Designing an antibody Fv against a Mycobacteroides abscessus DUF2511 protein

The surface this antibody covers is a patch of strands and loops on a DUF2511 domain-containing protein from Mycobacteroides abscessus. Acidic side chains lie there among prolines, valines, threonines and glycines, offering both hydrogen-bond partners and small nonpolar surfaces.

Target sequence: MKTKIIPALMAVGFSFAPMPLMSIAQADPHELHVTGIAWTDGPWPLTVPEGVLRCRNMAVTFTTPDGTTYAVNGTARTKYPGLEPIWKPHPEVSGARMDIGPLLNKGLTLCGNS

Starting Fv: VH: QVQLQESGPGLVKPSETLSLTCTVSGFSLSHDAWHWVRQAPGKGLEWLGVIFTDGFKYYNTPFTSRLTISVDTSKNQFSLKLSSVTAADTAVYYCARFNSNDKRHWGQGTLVTVSS VL: EIVLTQSPDFQSVTPKEKVTITCRASQSVFGYVHWYQQKPDQSPKLLIKHTQDLESGIPSRFSGSGSGTDFTLTINSLEAEDAATYYCQQTLSFRHTFGQGTKLEIK

All structures and outcomes here are computed predictions, plausible but unconfirmed by measurement. Binder residues carry VH or VL, and numbering runs sequentially along each chain rather than following an antibody scheme. Each mutant is built on the current lead, the best design so far, which at first is the starting Fv.

1. Q: Which is predicted to bind more strongly, the VL F94W mutant or the current lead?
A: The current lead. In CDR-L3, VL F94 rests against target E50, G51, T64 and P65, and its backbone hydrogen-bonds to E50. With tryptophan, no reliable pose emerges. The larger ring may be hard to accommodate in this particular design, but there are no new contacts to confirm that.

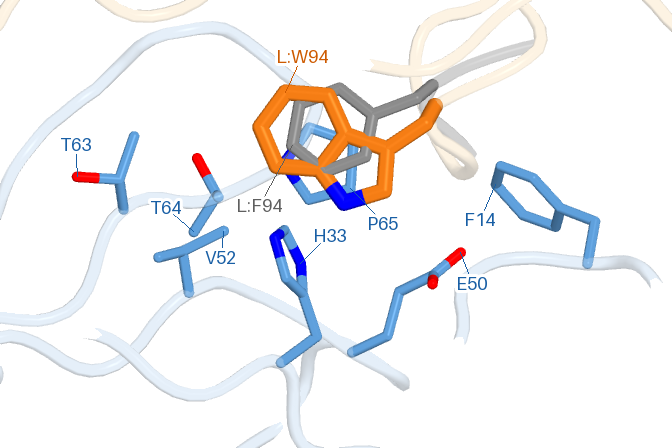
VL F94W near target E50, T64 and P65, with the old side chain gray, the new one orange and target residues blue. Each close-up shows one of several predicted models, with close polar atoms joined by dashes; the text counts only contacts that most of the models share.

2. Q: If you try VL F94N, what do you anticipate for binding?
A: A large predicted decline. Asparagine puts a short polar amide in place of the ring lying against target G51 and P65, and the binder can no longer be placed with confidence. The position probably needs a broad nonpolar face.

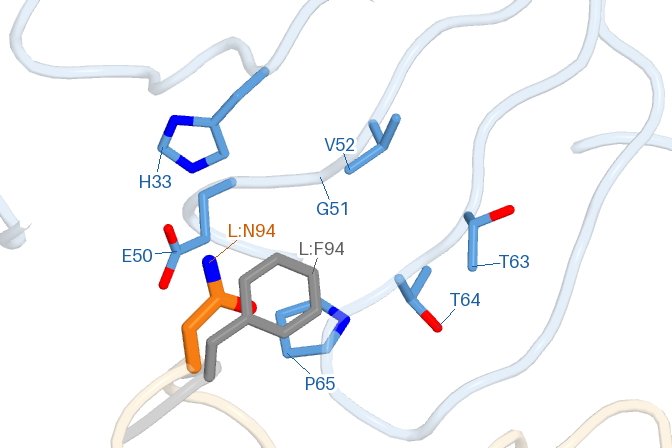
VL F94N, laid onto the earlier design's pose, near target E50, G51 and P65.

3. Q: Does VH F98A + VL L92Q weaken binding?
A: Yes, it is predicted to. VH F98 in CDR-H3 only grazes target D66 and G67, while VL L92 in CDR-L3 leans on target P49. Both edits remove hydrophobic surface, and the resulting pose is uncertain. Since they come together, neither can take the blame alone.

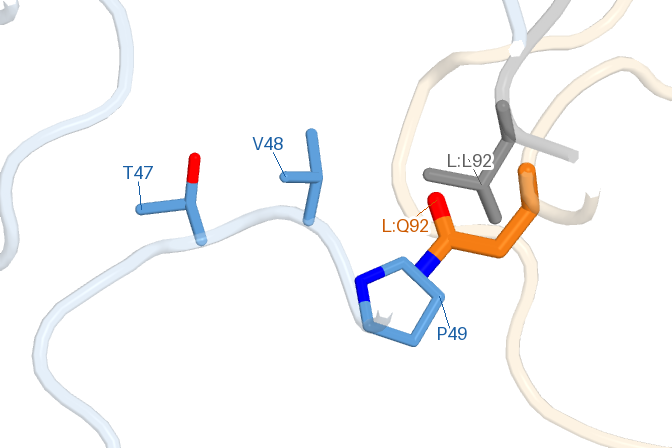
VL L92Q beside target T47, V48 and P49.

4. Q: Can you tell whether VH F56Y compromises binding?
A: Predicted binding is intact but no better, so the lead stays. VH F56 in CDR-H2 touches target P20 and H33. Tyrosine leaves P20, stays against H33 and adds a hydrogen bond to it, while VH H31 loses its backbone bond to target R54. The gain and losses may cancel.

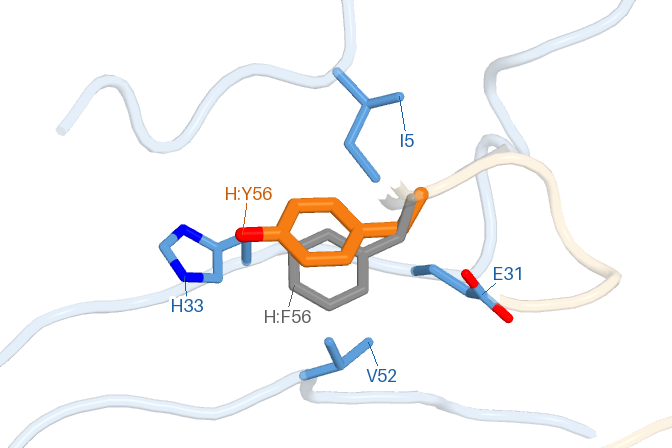
VH F56Y near target E31, H33 and V52, with the old binder laid onto the new pose.

5. Q: Would the VH F98Y mutant bind more weakly than the current lead, or more strongly?
A: Probably neither; the predictions are roughly equal, and the edit is left behind. Phenylalanine brushes target D66 and G67, whereas tyrosine makes no lasting contact. The pose shifts, however: VH F52 moves from target V52 to T63, VH F56 reaches V52, and VH D54 gains a salt bridge to target R54. Hydrogen bonds from VH H31 to target R54 and from VH S100 to the target D66 backbone disappear, perhaps offsetting those gains.

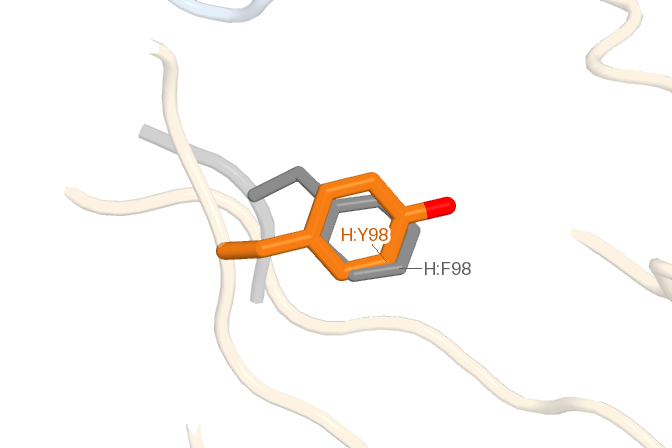
VH F98Y, with no target residue close enough to draw.

6. Q: How does VH S100T rank against the current lead?
A: They look equivalent in the prediction, so serine stays. VH S100 in CDR-H3 hydrogen-bonds to the side chain and backbone of target D66 and the backbone of G67, and touches T68. Threonine, with its extra methyl, trades these for a hydrogen bond to T68, and VH N101 stops packing against target T69. Serine's exact network seems replaceable.

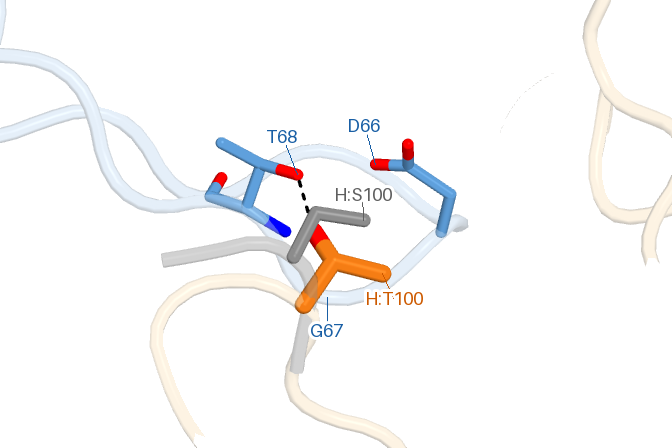
VH S100T beside target D66, G67 and T68.

7. Q: What outcome would you expect from VL H50Y?
A: A steep fall in predicted binding. VL H50 in CDR-L2 both presses against target D66 and hydrogen-bonds to it, and the mutant has no dependable pose. Tyrosine can also donate a hydrogen bond, but its longer reach may not suit a carboxylate held so close.

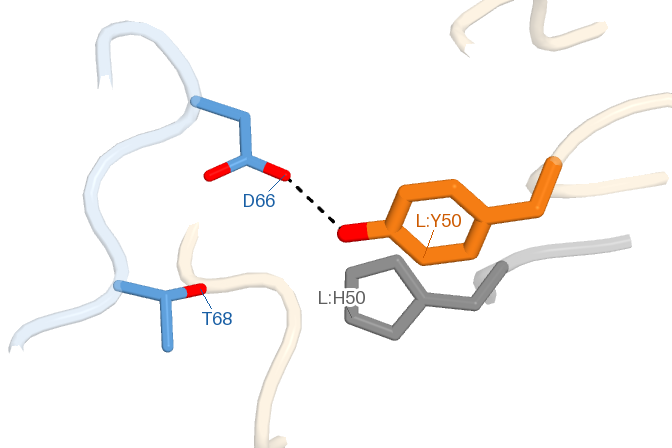
VL H50Y near target D66 and T68.

8. Q: Does VL F30L weaken binding?
A: No, it strengthens predicted binding, and this mutant becomes the current lead. The edit swaps an aromatic ring in CDR-L1 for a smaller, aliphatic side chain. Both residues only skim target T47, so the contacts do not explain the gain.

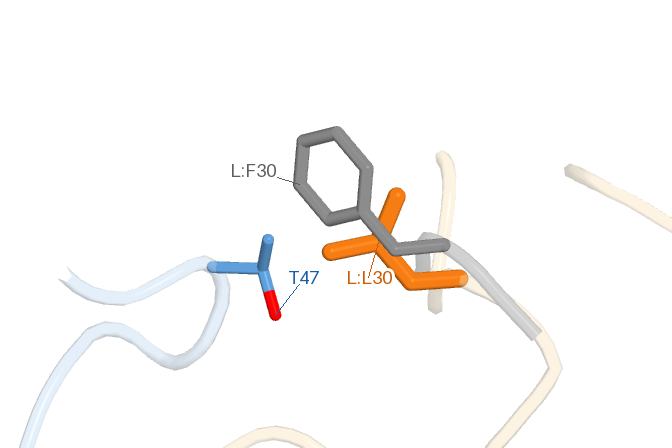
VL F30L beside target T47.

9. Q: With VL L30 in place, does VL F94W compromise binding?
A: Yes, modelled binding suffers. In this lead, VL F94 lies against target H33, E50, G51, V52, T64 and P65. Tryptophan keeps the backbone hydrogen bond to E50 and most of the packing, but loses G51 and V52. In this pose the bigger ring apparently sits less snugly on the strand.

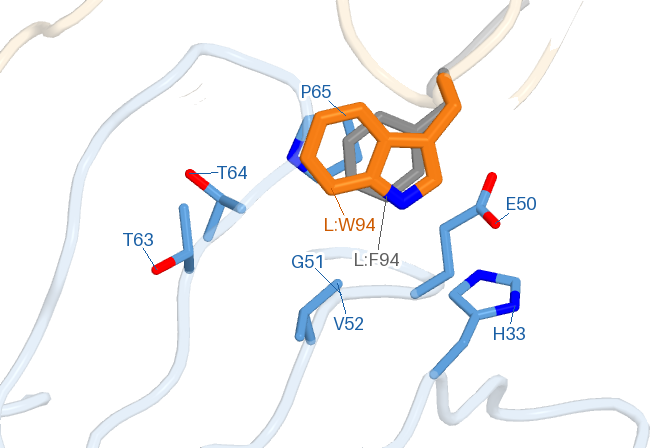
VL F94W among target H33, E50, G51, V52 and P65.

10. Q: Would VL H96Y make binding weaker or stronger?
A: Weaker, the prediction suggests. VL H96 in CDR-L3 hydrogen-bonds to the backbone of target P65, and so does tyrosine. Yet VH D54 loses its packing against target E31, and VH S100 and VH N101 lose theirs against target T68. Keeping the bond with a longer side chain may nudge VH out of place.

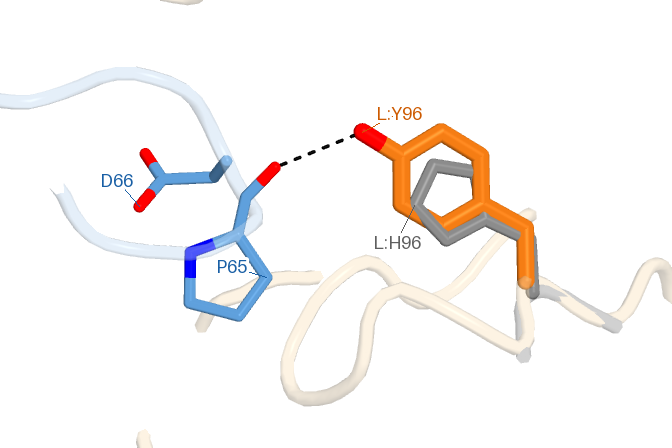
VL H96Y near target P65 and D66, with the old binder laid onto the new pose.

11. Q: Which binds more strongly, the VL H96L mutant or the current lead?
A: The lead, by a wide predicted margin. Leucine's side chain cannot make histidine's hydrogen bond to the target P65 backbone, and no trustworthy pose is found. Together with the tyrosine result, this suggests a need for a hydrogen-bond donor of the proper length.

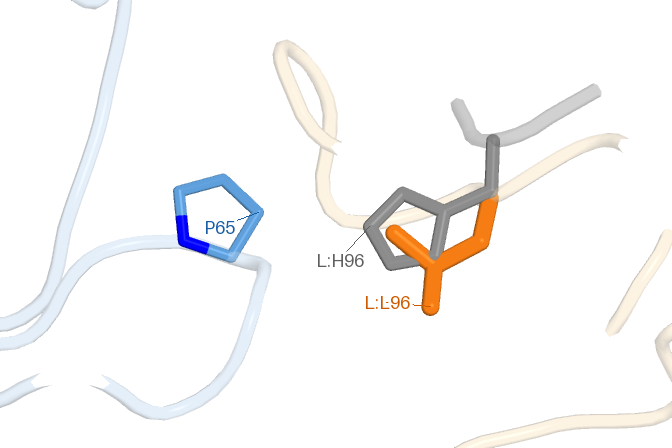
VL H96L beside target P65.

12. Q: If you try VH F56S, what do you anticipate?
A: A decline in computed binding. Serine replaces the ring's packing against target H33 with a hydrogen bond. Elsewhere, VH D54 loses its packing with target E31, VH N101 its packing with target T69, and VH S100 its backbone bond to target G67. Tyrosine also bonds to H33 and is tolerated, so the missing ring is the likely cost.

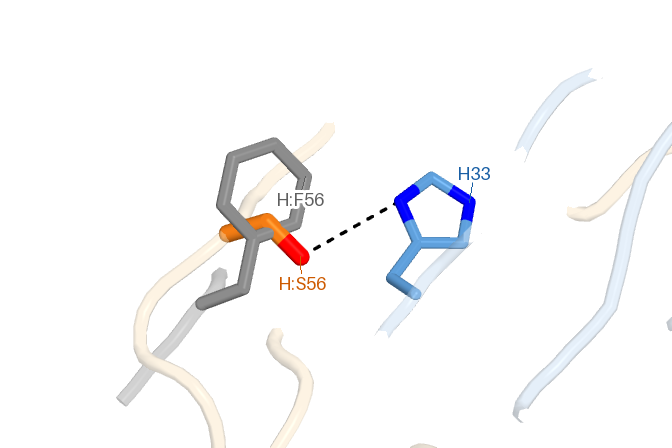
VH F56S beside target H33.

13. Q: Does VH H31E + VL R95P weaken binding?
A: No, predicted binding strengthens, and both edits join the current lead. VH H31 in CDR-H1 has only glancing contact with target E31, R54 and R56, whereas glutamate forms a salt bridge with K79 on a target helix. Neither arginine nor proline at VL 95 holds the target steadily, though proline may stiffen CDR-L3. The pose shifts: VH F52 moves from target V52 to T63, VH F56 picks up V52, and VH D54 trades packing against target E31 for a salt bridge with target R54. VH S100 loses its bond to the target D66 backbone. The two edits' contributions cannot be separated, and the similar shift with VH F98Y suggests that this rearrangement alone is not enough.

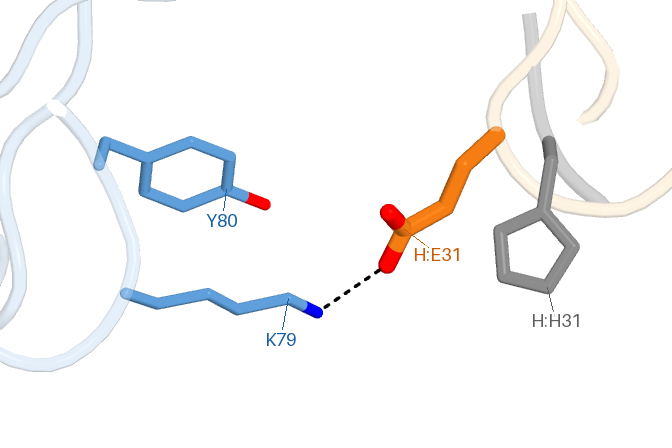
VH H31E near target K79 and Y80, with the old binder laid onto the new pose.

14. Q: Can you tell whether VH D54I + VL L92I compromises binding?
A: Binding is modelled as about the same, and the lead stands. VH D54 in CDR-H2 pairs with target R54 but lies near the like charges of target D28 and E31. Isoleucine removes attraction and repulsion together, possibly an even trade, and rests against D28. VL I92 keeps leucine's contact with target P49 but not V48, while VH F52 regains target V52. One edit could be masking the other.

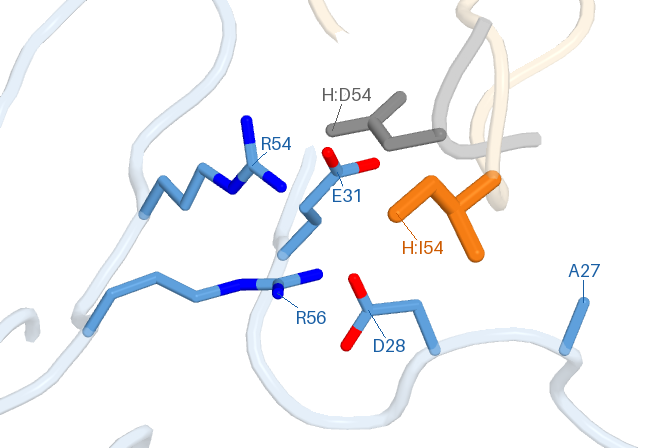
VH D54I among target D28, E31, R54 and R56.

15. Q: Would the VL L92M mutant bind more weakly or more strongly than the current lead?
A: Probably neither; predicted binding is roughly equal, so leucine remains. Leucine covers target V48 and P49, and methionine only P49. A nonpolar contact with the proline may be all this position needs.

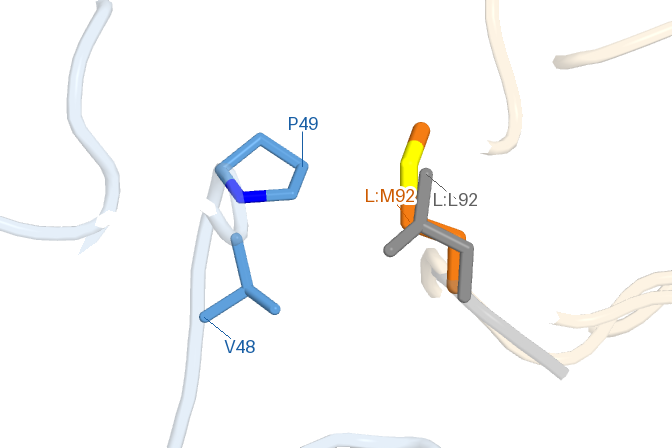
VL L92M beside target V48 and P49.

16. Q: Where does VH N101S rank against the current lead?
A: Level with it in predicted binding, and it is not adopted. In this lead, VH N101 in CDR-H3 hardly reaches target T68, and the shorter serine has no consistent contact. There seems to be little here to lose.

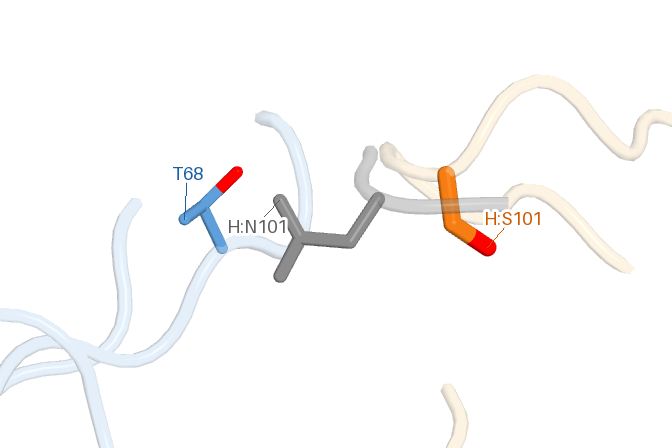
VH N101S near target T68.

17. Q: What would you expect from VL F94W now that the lead carries VH H31E + VL R95P?
A: An improvement in predicted binding, and the edit is kept. Here VL F94 lies against only target E50 and P65. Tryptophan gives up packing against E50 but keeps the backbone hydrogen bond to it, and spreads over target H33, G51, V52 and P65. The shifted pose or the neighbouring VL P95 may make room for a ring that fits the earlier leads poorly.

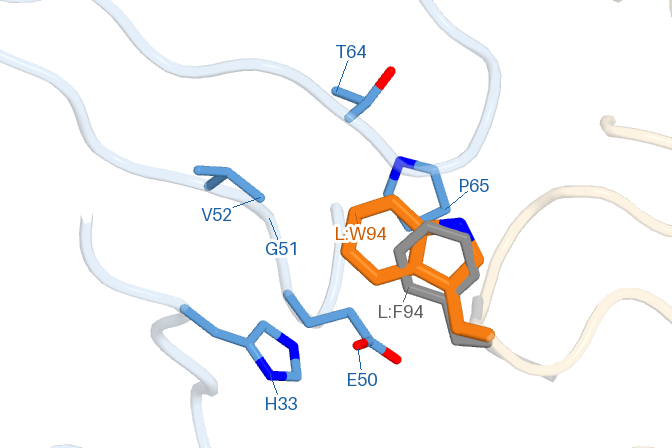
VL F94W among target H33, E50, G51, V52 and P65.

The best design overall carries VH H31E + VL F30L + VL F94W + VL R95P. It is predicted to bind far better than the starting Fv, with a confidently modelled interface.

Final Fv: VH: QVQLQESGPGLVKPSETLSLTCTVSGFSLSEDAWHWVRQAPGKGLEWLGVIFTDGFKYYNTPFTSRLTISVDTSKNQFSLKLSSVTAADTAVYYCARFNSNDKRHWGQGTLVTVSS VL: EIVLTQSPDFQSVTPKEKVTITCRASQSVLGYVHWYQQKPDQSPKLLIKHTQDLESGIPSRFSGSGSGTDFTLTINSLEAEDAATYYCQQTLSWPHTFGQGTKLEIK

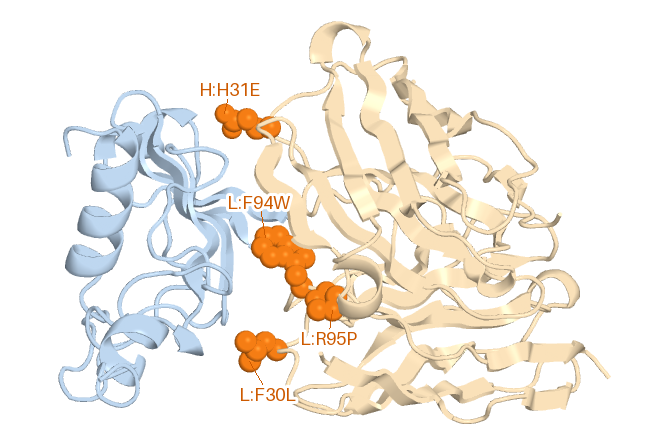
The whole final complex, with the target pale blue, the binder pale orange and side chains that differ from the start as orange spheres.

The predictions favor a close polar grip on the target's P65 and D66 loop. VL H50 and VL T91 hydrogen-bond to D66, VH R104 forms a salt bridge with it, and VL Y32 and VH S100 pack around it, while VL H96 bonds to the P65 backbone. Histidine is preferred at both VL 50 and VL 96, over tyrosine at either and leucine at VL 96.

On the neighbouring strands, around target H33, G51 and V52, they favor aromatic rings: phenylalanine or tyrosine at VH 56, and phenylalanine or tryptophan at VL 94. Tryptophan comes out ahead only once VH H31E + VL R95P is present, so an edit that loses in one lead can be worth retrying in another. Small polar residues are best avoided at both ring positions.

The edges are more forgiving. A nonpolar side chain at VL 92 suits target P49, and conservative edits at VH 100 and VH 101 change little. VH D54 ends up paired with target R54 and R56, but it has acidic neighbours and may be replaceable. The predictions also favor leucine over phenylalanine at VL 30, for reasons the contacts do not reveal.